# Designing a minibinder for an MgsA AAA+ ATPase C-terminal domain-containing protein

Target: MPRTTSGARITSAPPPTNPFCPRSWREGSIIKSTEASNIDAALYYLARMVEAGEDPLFIARRMVIFASEDIGMAQPTALVVANDVFRACEIIGYPECQLNLAHGTVYLAGCKKDRSSTNAFGEAMADVKKYGNLPIPLHLRNAPTKLMKDLGYAKDYKWSKDYVGPTTDKSLLPEELEGRKYYKKH

Starting binder: RRALREEAEAIGDLILRLAFFLGSGDDYDYYGDSSDSFAALVRRRSREELFEILELAMDIYEEYRRELR

Computed backbone of the complex, before any changes:
Amino acid sequence: MPRTTSGARITSAPPPTNPFCPRSWREGSIIKSTEASNIDAALYYLARMVEAGEDPLFIARRMVIFASEDIGMAQPTALVVANDVFRACEIIGYPECQLNLAHGTVYLAGCKKDRSSTNAFGEAMADVKKYGNLPIPLHLRNAPTKLMKDLGYAKDYKWSKDYVGPTTDKSLLPEELEGRKYYKKH
Amino acid sequence: RRALREEAEAIGDLILRLAFFLGSGDDYDYYGDSSDSFAALVRRRSREELFEILELAMDIYEEYRRELR
Repeated sequence: MPRTTSGARITSAPPPTNPFCPRSWREGSIIKSTEASNIDAALYYLARMVEAGEDPLFIARRMVIFASEDIGMAQPTALVVANDVFRACEIIGYPECQLNLAHGTVYLAGCKKDRSSTNAFGEAMADVKKYGNLPIPLHLRNAPTKLMKDLGYAKDYKWSKDYVGPTTDKSLLPEELEGRKYYKKH
Repeated sequence: RRALREEAEAIGDLILRLAFFLGSGDDYDYYGDSSDSFAALVRRRSREELFEILELAMDIYEEYRRELR
């Protein structure tokens, strides 16, 4: 059906059918509902992927990743929800698992976003690649496992009576990375 | 074809991330100095531009899905 809001001449190509396109944000009663429709846009594109025949487990896997990477500590329960959506999709399959996907989509799309955990891990990984495997500080080295003791590694480490736990002022990072801070909470 | 499937999966991933990202409205505004390609994408563009990218990605995705049938 052609749209009634088009003031343009009826010509060769119809206007875009996406109700969440920037054009739909203009003033008017239709445009004023757009703020509530951001989650609706997420549902709309979900429906298009489902109609295109996408594997529900592919969609659910991306939900799990998004929950950790983009939502993170802003809403820690997002990962729990996403995993339960994945499990439900696994058990149920189409068509009914569409309901699980929709539930997860509304939740994830509505969550605030915080990439700080993902960014922190990326910075730590970059340091690992740059500096290689650095030894842990001596004050954090516990007695080795039974296996390491049996292999003789324990002779060179300070034992538990000399252990100065994480309650000290000493850095928990290798000396070469002293003062490094990866996780930056807002 | 494996290459076509891989392209469809990459585009599908972008569509989902954008859809979930844009669903939060205007209260998400910073990705820091991350070199991540998605962070770079959203940092440089308005919401309107991101919706245009999402619609284009969806059209391409639907074409790839038809070819994979």

All structures and outcomes here are computed predictions, untested by experiment.

## Phe51Trp

Is binding diminished by Phe51Trp? No, it is predicted to improve, and this candidate becomes the incumbent. In the binder's fourth helix, phenylalanine touches target Trp25 and Ala41. Tryptophan keeps Ala41 and trades Trp25 for target Asn38 and Tyr45, so its broader ring probably covers this surface better.

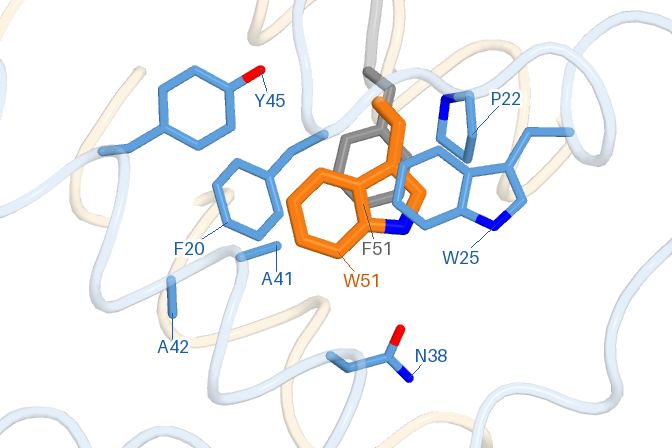
Phe51Trp near target Trp25, Asn38, Ala41 and Tyr45, with the old side chain gray, the new one orange and target residues blue. The close-ups each come from a single predicted structure, whose polar contacts are dashed; the text goes by what most predictions agree on, which may be fewer bonds.

## Leu56Asn

Does Leu56Asn leave binding unchanged? No, predicted binding goes up, and the mutation stays. This fourth-helix position moves from target Ile10 to Pro19 as the pose shifts. Binder Ile11 and Ile53 also reach that proline, and binder Leu41 meets target Phe20. The gain may owe more to this repositioning than to asparagine's own contact.

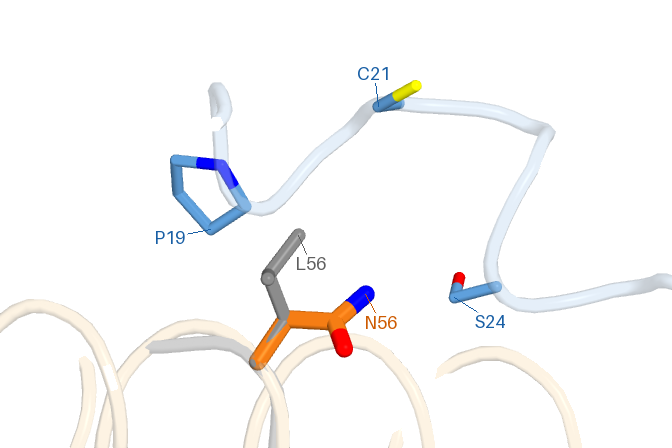
Leu56Asn near target Pro19, Cys21 and Ser24, with the old binder superimposed on the new pose.

## Ala8Lys + Glu9Asn + Arg17Asp + Asp59Gln

How is binding affected by Ala8Lys + Glu9Asn + Arg17Asp + Asp59Gln? Positively, in the model, and all four are kept. In the binder's first helix, Lys8 gains a salt bridge to target Glu54, while Asn9 still rests on target Phe58. Position 17 gives up bridges to target Glu69 and Asp70, but escapes the like charge of target Arg115 and pairs with target Arg62. Binder Gln59 loses the bridge to target Arg48, and the pose shifts again. Better charge matching may help, though no single mutation can be credited.

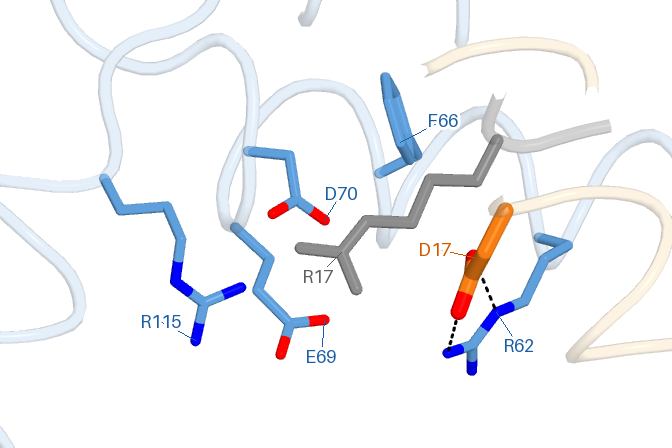
Arg17Asp with target Arg62, Phe66, Glu69, Asp70 and Arg115.

## Arg65Gln

Is Arg65Gln a gain or a loss? Seemingly neither in the prediction, so the incumbent stands. Late in the binder's fourth helix, arginine hydrogen-bonds to the backbone of target Ala52 and Gly53. Glutamine stays against Ala52 and bonds to target Glu54 instead, apparently an even trade.

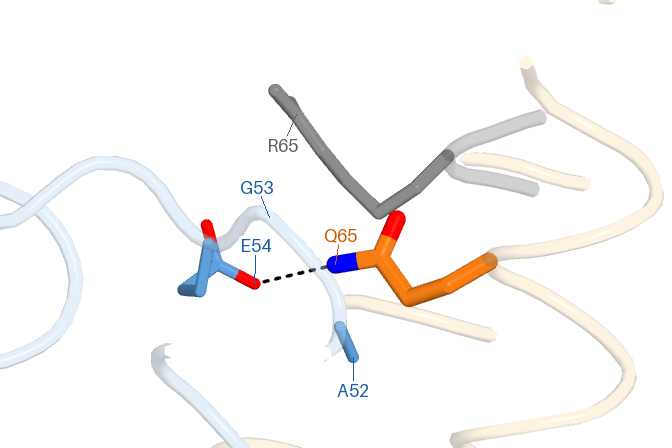
Arg65Gln with target Ala52, Gly53 and Glu54.

## Asp13Trp

Which binds more strongly, Asp13Trp or the incumbent? They are predicted to be about equal, and the incumbent remains. The first-helix aspartate forms salt bridges with target Arg61 and Arg62, whereas tryptophan lies against target Phe58 and Arg62 in a shifted pose. Packing may compensate for the lost charge pairs.

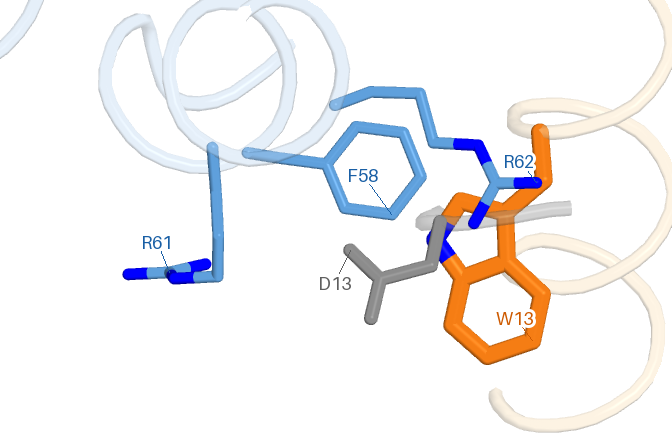
Asp13Trp with target Phe58, Arg61 and Arg62.

## Asp27Gln + Tyr28Ser + Tyr30Ala + Arg65Gln

Does binding suffer with Asp27Gln + Tyr28Ser + Tyr30Ala + Arg65Gln? No, the model has it enhanced, giving a new incumbent. Gln27, in a binder loop, now hydrogen-bonds to the backbone of target Lys113. In the binder's second helix, Ser28 has no lasting contact and Ala30 touches that same lysine. Binder Tyr31 takes over Tyr30's hydrogen bond to target Asp70. Since Arg65Gln alone made little difference, the gain probably comes from this rearranged region.

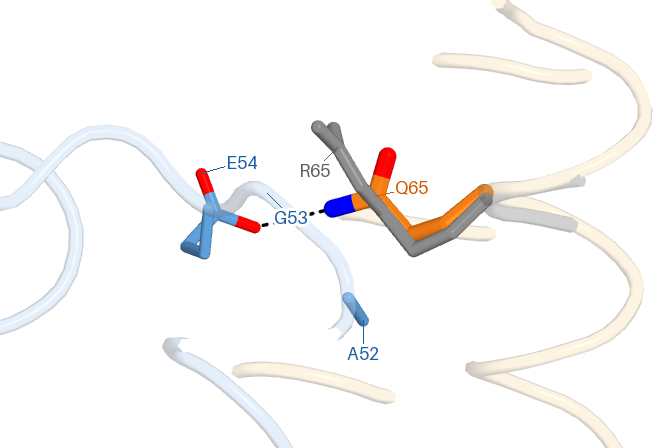
Arg65Gln beside target Ala52, Gly53 and Glu54.

## Ser28Ala + Asp33Gln + Glu52Arg + Tyr64Leu

Does Ser28Ala + Asp33Gln + Glu52Arg + Tyr64Leu leave binding unchanged? Essentially yes, as computed, and none is adopted. These binder positions have little or no contact with the target beforehand. Binder Arg52 brings a like charge near target Arg23, without an evident net cost.

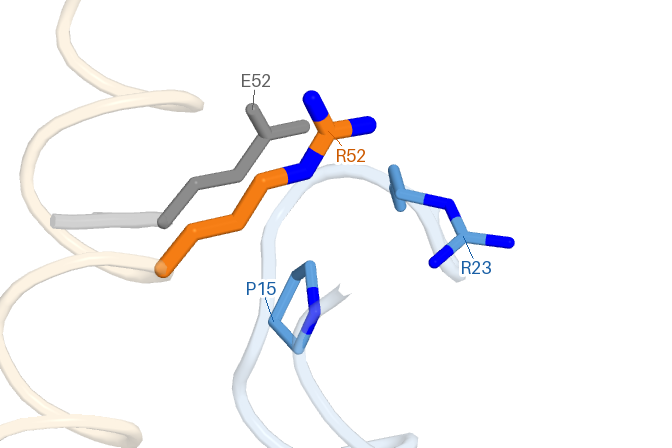
Glu52Arg with target Pro15 and Arg23.

## Lys8Asn + Asn9Lys + Phe21Pro + Glu52Ile

What does Lys8Asn + Asn9Lys + Phe21Pro + Glu52Ile do to binding? It is predicted to be far weaker, and the candidate is dropped. The model finds no reliable placement, so new contacts cannot be read. Losing binder Lys8's bridge to target Glu54 may matter, and proline, lacking a backbone NH, could disrupt the binder's first helix. Neither cause is isolated.

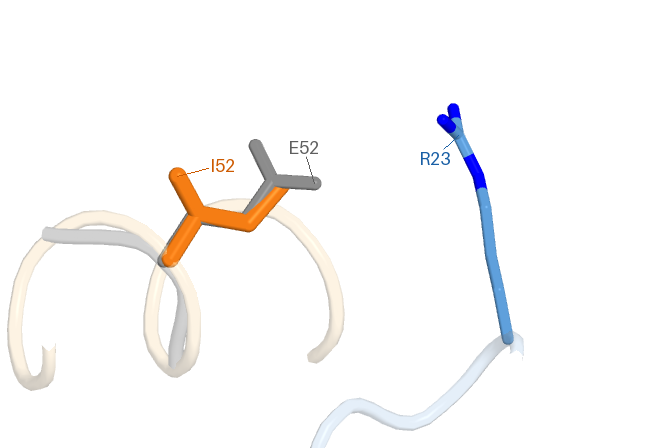
Glu52Ile near target Arg23, with the variant superimposed on the earlier pose.

## Tyr31Thr + Arg47Leu + Met58Ile + Gln65Tyr

Would you call Tyr31Thr + Arg47Leu + Met58Ile + Gln65Tyr a gain or a loss? A large predicted loss, so the incumbent holds. Binder Thr31 loses tyrosine's hydrogen bond to target Asp70 and its packing against target Lys113 and Arg115. The pose shifts, and binder Phe20 and Gln27 also let go of Lys113. Binder position 47 has little contact either way, Ile58 retains its partners, and Tyr65 adds contacts around target Gly53. Removing Tyr31 is therefore the likeliest cause.

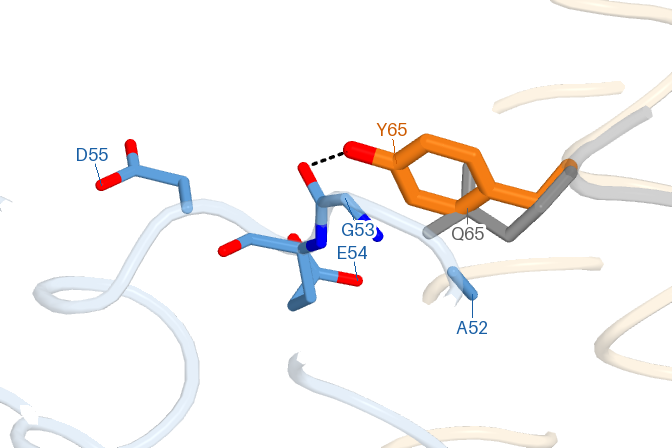
Gln65Tyr with target Ala52, Gly53, Glu54 and Asp55.

## Glu7Asn + Gly23Val + Tyr61Met + Glu62Asp

How does Glu7Asn + Gly23Val + Tyr61Met + Glu62Asp rank against the incumbent? The incumbent is expected to bind far more strongly and stays. No trustworthy pose emerges. Binder Gly23 lies close to target Asn38, Ile39 and Ala109, where valine may not fit. Methionine cannot reproduce binder Tyr61's hydrogen bond to target Glu54, and the shorter Asp62 may miss target Arg48. Any of these could contribute.

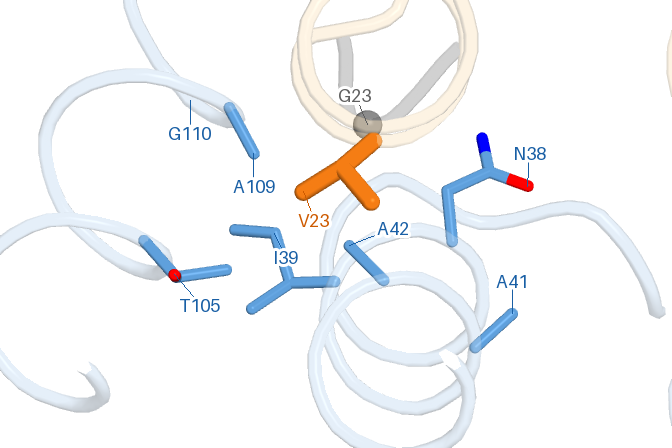
Gly23Val near target Asn38, Ile39, Ala42 and Ala109, with the variant superimposed on the earlier pose.

## Arg44Asn

Is binding diminished by Arg44Asn? No, it is predicted to stay about level, and the incumbent is retained. Neither side chain at this position in the binder's third helix keeps contact with the target, which likely explains the indifference.

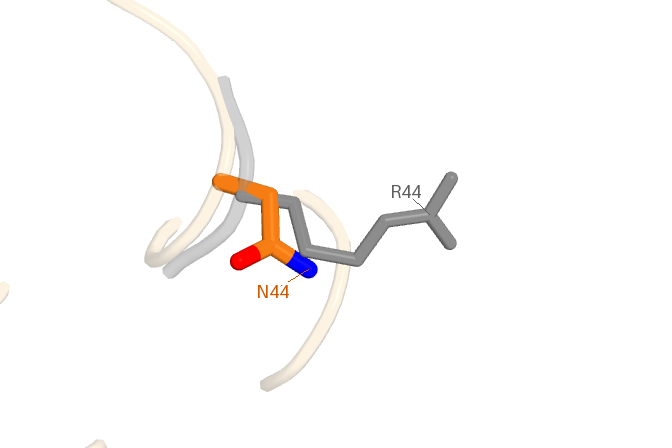
Arg44Asn, with no target residue near enough to show.

## Ser24Val

Is binding the same after Ser24Val? Roughly, by the prediction, so serine stays. This binder loop residue swaps a hydrogen bond to target Lys113 for packing against target Gly110 and Cys111. Its backbone bond to target Ala109 survives, and may matter more than either side chain.

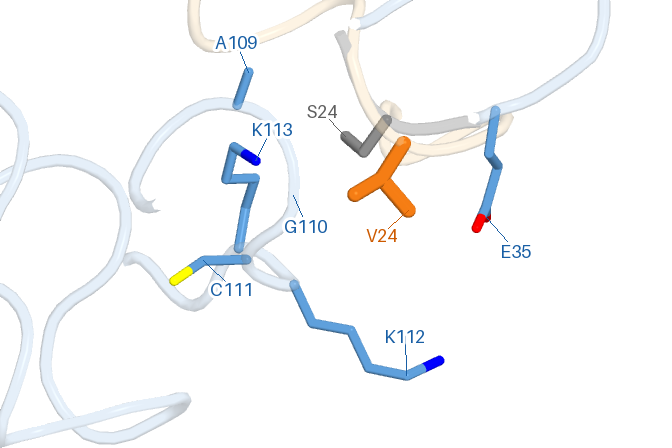
Ser24Val with target Ala109, Gly110, Cys111 and Lys113.

## Arg69Val

How is binding affected by Arg69Val? Hardly at all in the model, and the mutation is set aside. The binder's last residue only grazes target Ala52 in either form, so it probably contributes little.

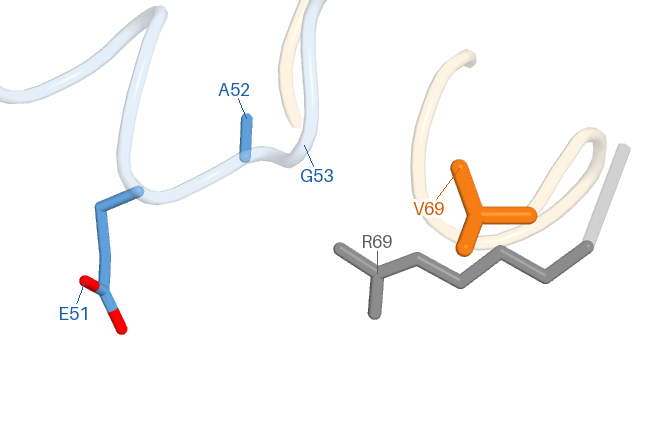
Arg69Val with target Glu51, Ala52 and Gly53.

## Phe20His + Ala30Pro + Glu48Asn + Arg69Lys

Is Phe20His + Ala30Pro + Glu48Asn + Arg69Lys a gain or a loss? A predicted loss, and it is discarded. In the binder's first helix, His20 keeps target Met63 and Phe66 but loses Thr105, and its polar ring may suit this largely hydrophobic patch poorly. Binder Asn48 loses contact with target Pro22. Binder Pro30 and Lys69 gain hydrogen bonds to the target backbone, evidently too little to compensate.

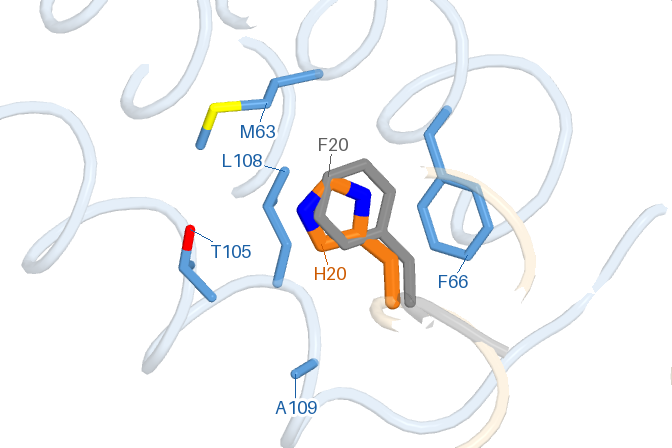
Phe20His with target Met63, Phe66, Thr105, Leu108 and Ala109.

## Leu16Thr + Phe20Leu + Tyr31Phe + Glu62Gln

Which binds more strongly, Leu16Thr + Phe20Leu + Tyr31Phe + Glu62Gln or the incumbent? The incumbent, according to the model, so it stays. In a shifted pose, binder Thr16 loses leucine's hydrophobic contacts with target Met49, Phe58 and Ile59. Binder Leu20 still packs widely but drops the backbone bond to target Lys113. Binder Phe31 lacks the hydroxyl that bonded target Asp70, and binder Gln62 reduces the salt bridge with target Arg48 to a hydrogen bond. The losses may be cumulative.

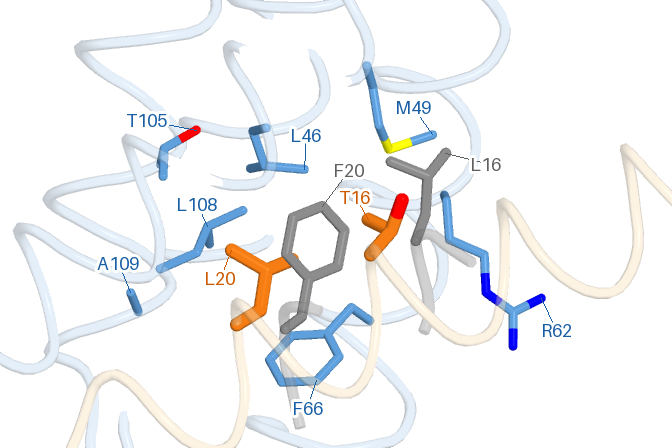
Phe20Leu and Leu16Thr with target Leu46, Met49, Arg62, Phe66, Thr105 and Leu108.

## The best design and what the predictions favor

The sixth candidate is the best overall, with a confidently modelled interface and far stronger predicted binding than the start.

Final binder: RRALREEKNAIGDLILDLAFFLGSGDQSDAYGDSSDSFAALVRRRSREELWEILENAMQIYEEYQRELR

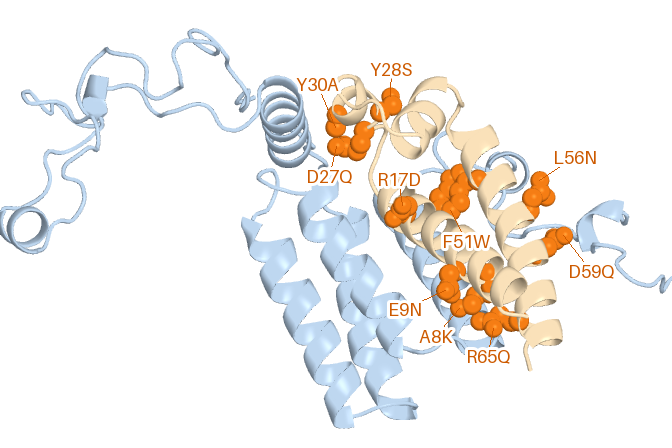
The final complex, with the target pale blue, the binder pale orange and side chains that differ from the start as orange spheres.

The predictions favor hydrophobic anchors on the binder: Leu16 against target Met49, Phe58 and Ile59, Phe20 against target Met63 and Phe66, and Trp51 against target Ala41 and Tyr45. Around these, they favor matched charges, with binder Lys8 facing target Glu54, binder Asp17 facing target Arg62, and binder Glu55 and Glu62 facing target Arg48. Binder Tyr31 supplies a hydroxyl for target Asp70 and, with binder Gln27, holds the target loop around Lys113.

Binder positions 13, 24, 44, 65 and 69 tolerate the single substitutions tried. The predictions argue against proline in the binder's first helix, bulk at its Gly23, smaller or more polar residues at its positions 16 and 20, and removing its Tyr31 hydroxyl. Those warnings, like the case for most of the anchors and charge pairs, are inferred from contacts and grouped mutations.